Biochemist: The target is sterol 24-C-methyltransferase from Mucoromycotina: MSIVNNNENSEEIKTMRKLHGDLVLEESGFFKKVTQKDSQLNKHTAEAYYKNWKDTDNLQDNEKDVEQRRHEAQNMTNSFYDLVTDFYEYGWGQSFHFAKLYKGDSFKENINRHEAYLALKLGLKKGMKVLDTGCGVGGPLREVVKASNGAHVTGINNNAYQLQRCEAYSFKYGLSNYTSFIKGDFTNMPIEDETFDSVFSVEATVHAPRLEQVYGEIYRVLKPGGKFACYEWCTTDIYDESDVSMKKIVHAIELGNSISKLYTTKQCIQALETVGFKVLEQGDMGEVDSATNPWYNTLKAPDGGFRGFLRSSIGRTYTNTLMTFLDKFGLVPSGVLETSQLLNAAADNLVAGGEMGIFTPMFFFLVEKPFTVAPTA

The starting minibinder is: DEELFEFLMDMMKFFNKEDRKQLRKFMKKKNPKNEEEAMRALVMFMLIQIFGAQMGYDIDPDDLEEEEDE

The predicted pose of the binder on its target:
């Protein structure tokens, strides 16, 4: 099974195999991937990411620092996902996003409902042409195909390894006739104007240097009257940039998740309106009610037992000590240990942001490209 | 290494009944033939628990079948 549609992707495939191991495409499981990774390449990648993390420990977030992160946003995002895709797939399966956590439902049920909700809000029907911007390994895309009873969904993603996984999964699940994949930058898509009936995105457009850039491209590729539905990462109205403790948490979320700067929910809506969209619906789907648990419970407090202990402060000390032993004896590639520590730190800051109410990973909006598109005079 | 083994045994003091059941099931599948293989299997089990705890999800054991393709 091949993700490559032309020869220009062959060098990236070679790099992906070196970074992720030779067995990723054939039959290897998670443990073979982890134990057989190129330890020197994996370690250097993790060290580069940790360096960026520590260099932004300074809480001053001036205009120069923001513009530097925006300038590097493309490379940061690819480096992050090259490093952590195997860990994310292991932990989150095929859908790398949060969901509203309804009491009594499994995590997978909540993920699937969250994804199917996009198909419902977009009114997707069999045969519609749909774009998933930032499709990851295609979990949401495949659920939308099913929930729409056979819309055709094209996924665009800049990460060749993730697209490779997309093709493999589409073939495995018998969905190849309902899916297509494009390697590309969603701020400058190799897609003609007015191609799609609808667009959706799940927690991906936040990686753009500016939301206006990616929203502008989405507007361009939508047909007049077409709709765009999204779950976006935002800071909330509670966030106060002058509050040092809030600013520290938000900067840590930005760094730990390869984001140049989070928009507020209001700035997100303003970006959509500036591009030309009519806002039909908006709301923070992360708000908790009597039927749901907080979205960050996925990251915060597993059930009791050993895993619950491991998330405690003393359990983390045991984990760090064990990792030191394992690295000393060469029982794991050292980059794997650093990757694990990076994921743990990222989870902590997401939980803090959610608990303070200053951050949401699921600001939902539904917007429409107007039916009448007047040319600019 | 005796220090590593003692450390792993100390960590196991925090296992509940279900954790011990899962460890026994895992060791049965791995079927180690000597102390070195048993130590490697125990380390692998601990890594599974650590990654599961850090990522905040329940791993379906059937999704880990490929670890049996040794």
């Amino acid at each position: 099974m091949s993700i490559v549609n032309n020869n220009e992707n062959s060098e990236e495939i070679k790099t992906m195999r070196k970074l992720h191991g030779d067995l990723v495409l054939e039959e290897s499981g998670f443990f073979k991937k982890v134990t057989q990774k190129d330890s020197q390449l994996n370690k250097h990648t993790a060290e580069a990411y940790y360096k960026n993390w520590k260099d932004t420990d300074n809480l001053q977030d001036n205009e120069k620092d923001v513009e530097q992160r925006r300038h590097e946003a493309q490379n940061m995002t690819n480096s992050f996902y090259d490093l952590v895709t195997d860990f994310y797939e292991y932990g989150w399966g095929q859908s790398f996003h949060f969901a509203k956590l309804y009491k009594g439902d499994s995590f997978k049920e909540n993920i699937n409902r969250h994804e199917a909700y996009l198909a419902l809000k977009l009114g997707l029907k069999k045969g519609m042409k749909v774009l998933d911007t930032g499709c990851g390994v295609g979990g949401p895309l495949r659920e939308v195909v099913k929930a729409s009873n056979g819309a055709h969904v094209t996924g665009i993603n800049n990460n060749a390894y993730q697209l490779q996984r997309c093709e493999a999964y589409s073939f495995k699940y018998g969905l190849s006739n309902y899916t297509s994949f494009i390697k590309g930058d969603f701020t400058n898509m190799p897609i003609e104007d007015e191609t799609f009936d609808s667009v959706f995105s799940v927690e991906a457009t936040v990686h753009a240097p500016r939301l206006e850039q990616v929203y502008g491209e989405i507007y361009r590729v939508l047909k007049p009257g077409g709709k765009f539905a999204c779950y976006e990462w935002c800071t909330t109205d509670i966030y106060d940039e002058s509050d040092v403790s809030m600013k520290k948490i938000v900067h840590a979320i930005e760094l730990g998740n390869s984001i140049s700067k989070l928009y507020t929910t209001k700035q997100c809506i303003q970006a959509l309106e500036t591009v030309g969209f009519k806002v039909l619906e908006q709301g923070d789907m992360g708000e908790v009610d009597s039927a749901t648990n907080p979205w960050y419970n996925t990251l915060k407090a597993p059930d009791g037992g050993f895993r619950g202990f491991l998330r405690s402060s003393i359990g983390r000390t045991y984990t760090n000590t064990l990792m030191t032993f394992l690295d000393k004896f060469g029982l794991v590639p050292s980059g794997v240990l650093e990757t694990s520590q990076l994921l743990n730190a990222a989870a902590d800051n997401l939980v803090a942001g959610g608990e303070m109410g200053i951050f949401t990973p699921m600001f939902f909006f539904l917007v429409e490209k107007p039916f009448t598109v007047a040319p600019t005079a | 290494d005796e220090e590593l083994f003692e450390f792993l045994m100390d960590m196991m003091k925090f296992f509940n009944k279900e954790d011990r059941k899962q460890l026994r099931k895992f060791m049965k599948k791995k079927n180690p033939k000597n102390e070195e293989e048993a130590m490697r299997a125990l380390v692998m089990f601990m890594l599974i628990q650590i990654f599961g705890a850090q990522m905040g999800y329940d791993i379906d054991p059937d999704d880990l079948e490929e670890e049996e393709d040794e």

Structural biologist: All the structures and binding effects here are predicted by computation, not measured in a laboratory.

Biochemist: What do the binder swaps p.Glu3Gln and p.Leu64Lys do?

Structural biologist: The design ranks about the same, so the starting sequence remains the current lead. Position 3 only grazes target Phe325 either way. In helix 4, lysine gives up leucine's contact with target Tyr90, but the binder repositions and its Ile48 meets that ring, perhaps compensating.

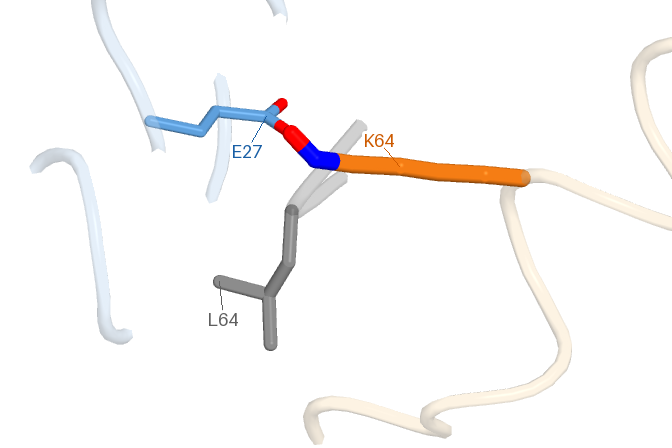
The p.Leu64Lys swap near target Glu27, with the old side chain gray, the new one orange and target residues blue. Each close-up shows one of several predicted models, with close polar atoms joined by dashes; the text goes by what most predictions agree on, which may be fewer bonds.

Biochemist: And p.Gln49Met with p.Glu67Ile?

Structural biologist: This pair is predicted to bind more tightly and becomes the current lead. In helix 3, Met49 stays against target Phe306 but loses glutamine's hydrogen bond to target Arg307. Glu67 only brushed target Phe31, whereas Ile67, with the binder resettled, lies against target Tyr169 and Lys172. Greasier side chains plausibly suit those rings, though either swap could be responsible.

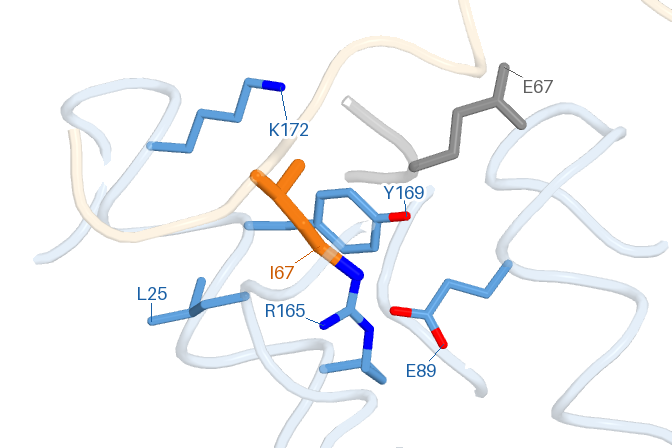
The p.Glu67Ile swap with target Tyr169 and Lys172.

Biochemist: What about p.Met46Ala and p.Met49Leu?

Structural biologist: They are expected to hurt badly, and are dropped. Both methionines rested on target Phe306; now the binder cannot be placed reliably. Short alanine and branched leucine may cover that ring poorly, but that is only an inference.

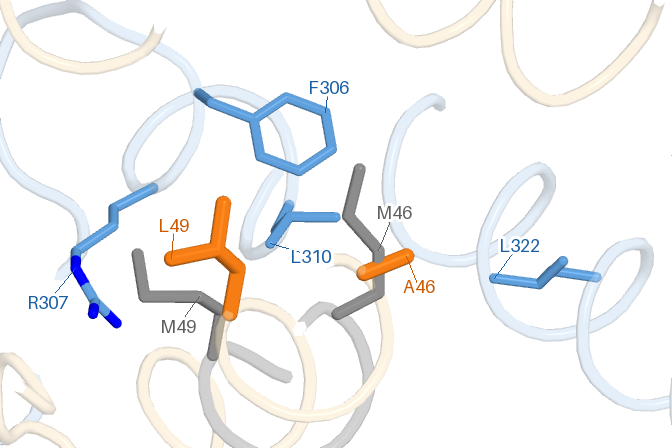
The p.Met46Ala and p.Met49Leu swaps around target Phe306, Arg307, Leu310 and Leu322.

Biochemist: How do p.Ile50Gln and p.Glu68His fare?

Structural biologist: The design ranks far worse, so the current lead stands. Binder Ile50 nestled among target Leu310, Thr319 and Met323, while glutamine keeps only Thr319 as the binder moves. Position 68 has no lasting contact either way, so I suspect the cost of a polar amide in an oily patch.

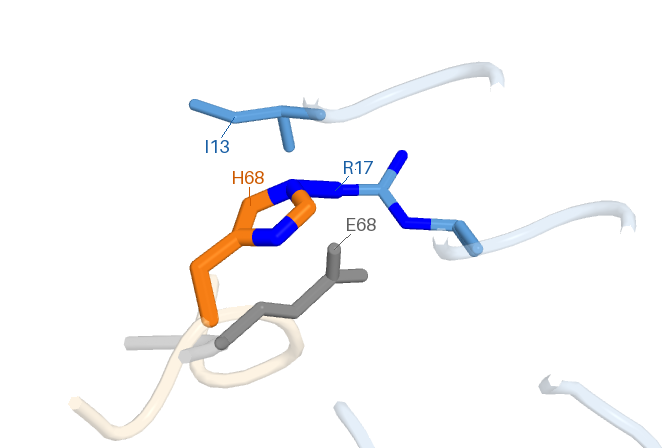
The p.Glu68His swap near target Ile13 and Arg17.

Biochemist: Suppose we take p.Arg40Tyr and p.Ile48Leu.

Structural biologist: Predicted binding is essentially unchanged, and neither is kept. Tyrosine leans on target Phe31 as arginine did. Position 48 trades target Gly91 for Tyr90 and retains its backbone hydrogen bond to target Trp92, as seems reasonable for so similar a side chain.

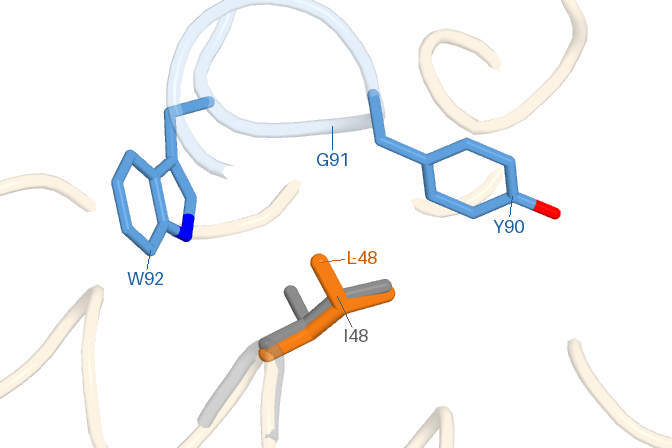
The p.Ile48Leu swap beside target Tyr90, Gly91 and Trp92.

Biochemist: What happens with p.Phe14Tyr and p.Tyr57Gln?

Structural biologist: These are predicted to boost binding, and the design becomes the current lead. In helix 1, Tyr14 preserves phenylalanine's contact with target Phe309 and backbone hydrogen bond to target Phe306. In the loop, Tyr57 touched target Phe96 and Phe107 and hydrogen-bonded to the backbone of target His97. Gln57 instead meets target Trp92 and Phe96, its backbone bonding to target Arg307. The binder also moves, and its Glu66 gains a hydrogen bond to target Gln94. The slimmer glutamine may allow a better fit, but neither swap is tested alone.

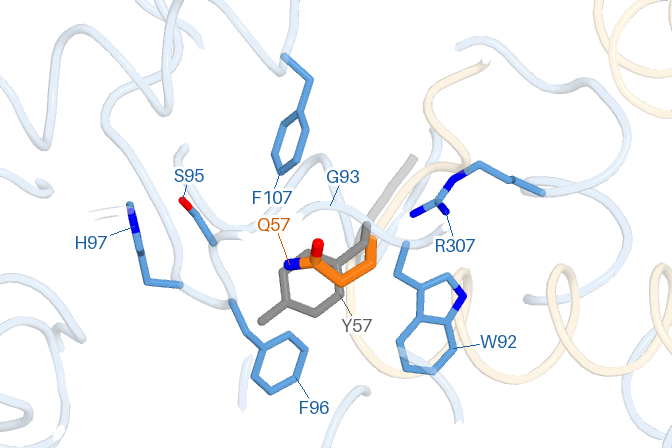
The p.Tyr57Gln swap among target Trp92, Phe96, His97, Phe107 and Arg307.

Biochemist: Where do p.Glu36Lys and p.Ala53Gln leave us?

Structural biologist: With a design predicted to bind more weakly, which is set aside. Position 36 makes no persistent contact with either charge. Ala53 tucked against target Arg307, Leu310 and Arg311; glutamine keeps Leu310 and makes a backbone hydrogen bond to Arg311, but loses Arg307. That spot may favor something small.

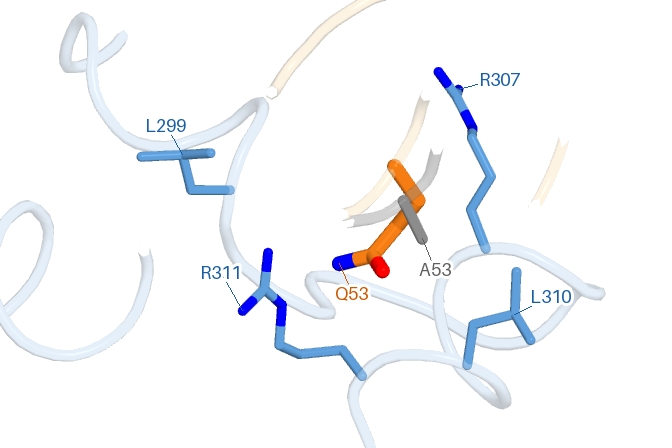
The p.Ala53Gln swap with target Arg307, Leu310 and Arg311.

Biochemist: And p.Glu36Lys alongside p.Arg40Ile?

Structural biologist: That ranks level with the current lead, which stays. Lys36 again finds no partner, and Ile40 takes over arginine's contact with target Phe31. Some polar contacts disappear elsewhere while nonpolar ones form. Lysine's apparent harmlessness here points toward Gln53 as the previous design's problem.

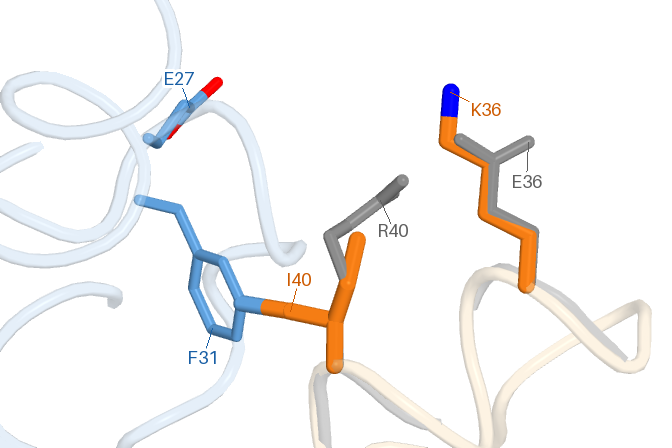
The p.Arg40Ile and p.Glu36Lys swaps, with target Glu27 and Phe31.

Biochemist: How about p.Asp58Pro and p.Glu68Leu?

Structural biologist: They are expected neither to help nor to hurt, and are not adopted. Binder Asp58 formed a salt bridge with target Arg307; proline instead rests against that arginine and target Phe107, possibly an even trade. Position 68 still has no stable partner.

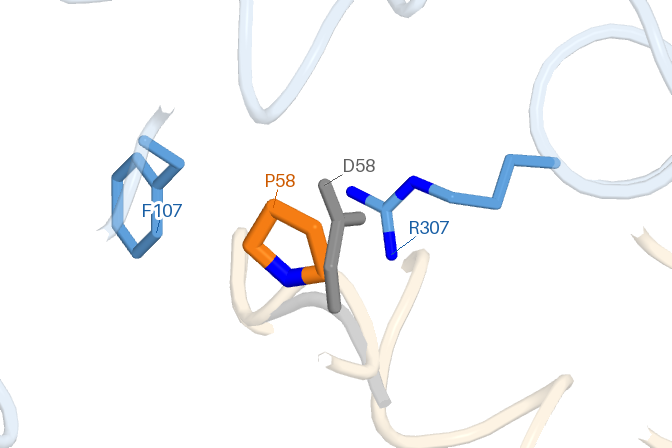
The p.Asp58Pro swap beside target Phe107 and Arg307.

Biochemist: What comes of p.Ile48Gly with p.Ala53Gln?

Structural biologist: The combination is predicted to diminish binding, so we keep the current lead. Glycine loses isoleucine's side-chain contact with target Tyr90, and its backbone hydrogen bond switches from target Trp92 to Tyr90. The binder rearranges, with Gln53 leaving alanine's site for target Gly91, Trp92 and Leu343. Bulk at 53 is again suspect, though glycine may also loosen helix 3.

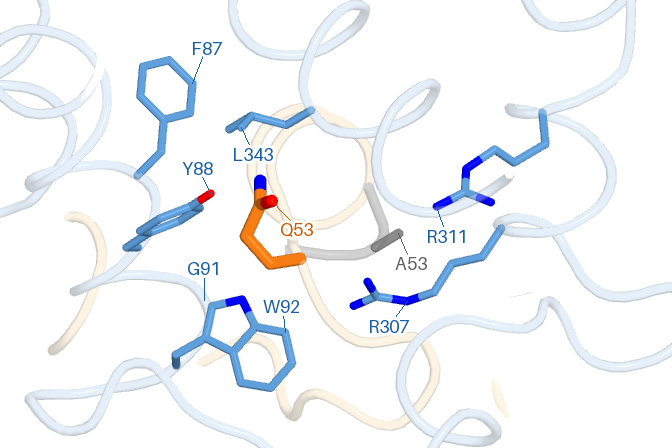
The p.Ala53Gln swap amid target Gly91, Trp92, Arg307, Arg311 and Leu343.

Biochemist: And if p.Arg40Ile accompanies p.Asp58Pro?

Structural biologist: The ranking hardly moves, and the current lead holds. Ile40 keeps target Phe31 and adds target Leu25, while Pro58 exchanges the salt bridge for contact with target Phe107. Neither original charge looks essential.

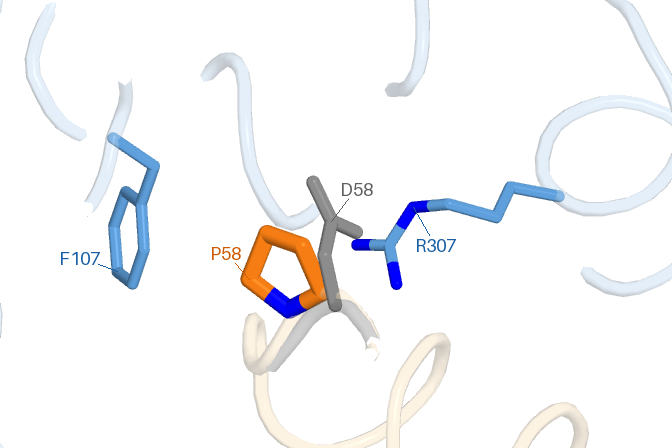
The p.Asp58Pro swap with target Phe107 and Arg307.

Biochemist: What do you see for p.Phe7Leu and p.Glu66Met?

Structural biologist: No real change in predicted binding, so neither carries forward. Leucine touches target Tyr318, Thr321 and Leu322 just as phenylalanine did, suggesting a ring is optional. Met66 retains only target Tyr173, shedding glutamate's hydrogen bonds to target Gln94, Lys172 and Tyr173. New nonpolar contacts elsewhere may offset that.

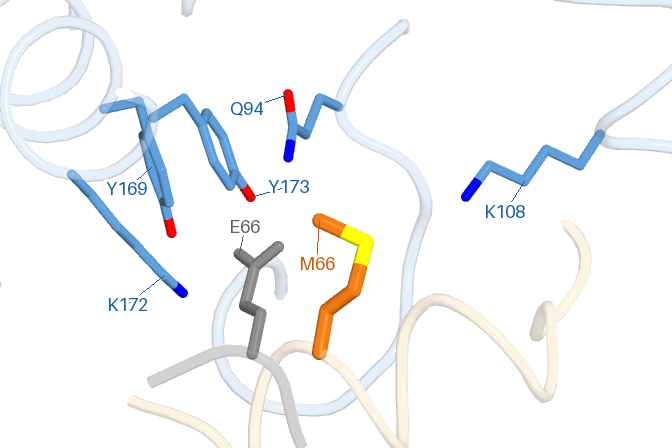
The p.Glu66Met swap near target Gln94, Tyr169, Lys172 and Tyr173.

Biochemist: How does p.Met11Leu do with p.Asp58Ser?

Structural biologist: That design is predicted to bind much worse and is discarded. Leu11 keeps methionine's partners, target Phe306 and Tyr318, and adds target Phe309. Ser58 touches target Phe107 and loses the salt bridge, but proline lost it without penalty. Binder Met44, Ile48 and Ala53 each lose a contact too. Leucine's branching or serine's flexibility might disturb the fit, but the local contacts don't explain so large a drop.

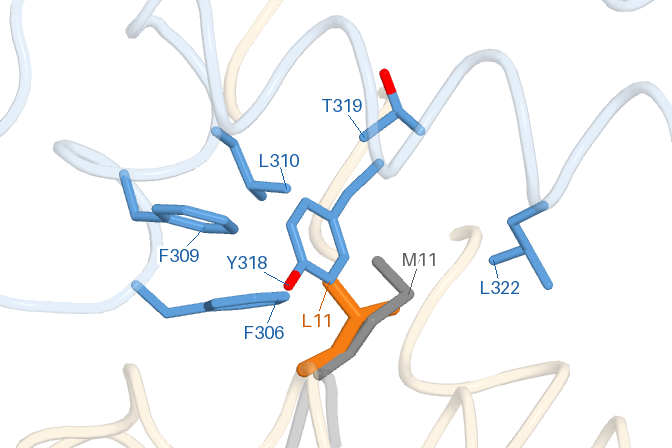
The p.Met11Leu swap among target Phe306, Phe309 and Tyr318.

Biochemist: What about p.Met44Gln and p.Asp63Glu?

Structural biologist: The pair ranks much like the current lead and is not retained. Met44 reached target Phe30, Phe31 and Tyr90, whereas glutamine keeps only Phe30. Asp63 merely skimmed the target's loop, but the longer glutamate hydrogen-bonds to its Gln94, perhaps balancing the loss.

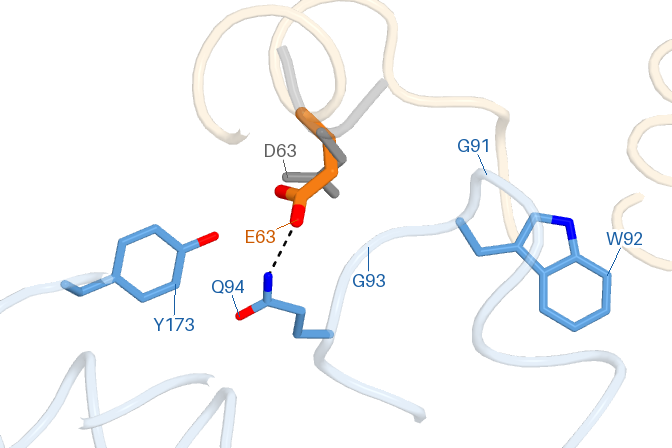
The p.Asp63Glu swap beside target Trp92, Gly93 and Gln94.

Biochemist: Which design comes out best overall?

Structural biologist: The one carrying p.Phe14Tyr, p.Gln49Met, p.Tyr57Gln and p.Glu67Ile. It ranks far better than the start and has a confidently predicted interface: DEELFEFLMDMMKYFNKEDRKQLRKFMKKKNPKNEEEAMRALVMFMLIMIFGAQMGQDIDPDDLEEIEDE

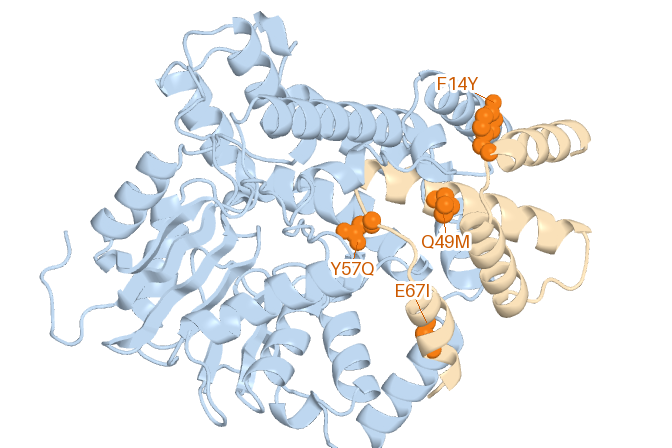
The whole final complex, with the target pale blue, the binder pale orange and side chains differing from the start as orange spheres.

Biochemist: So what does this target want from a binder?

Structural biologist: The predictions favor a largely hydrophobic face on helices 1 and 3. Binder Met11, Met46 and Met49 surround target Phe306, with an aromatic residue at 14 against target Phe309. Binder Ile50 covers target Leu310 and Met323. Binder Phe51 and Met55 reach target Trp92, and Gln54 hydrogen-bonds to target Ser340, though these three are never varied. The best design also has glutamine at 57 and isoleucine at 67, each introduced with another swap.

Binder positions 7, 40 and 48 appear to accept other sizeable nonpolar side chains, and the polar contacts at 58 and 66 seem replaceable. With the caveat that all come from paired swaps, the predictions argue against a polar residue at 50, extra bulk at 53, glycine at 48, serine at 58 and replacing the methionines around target Phe306.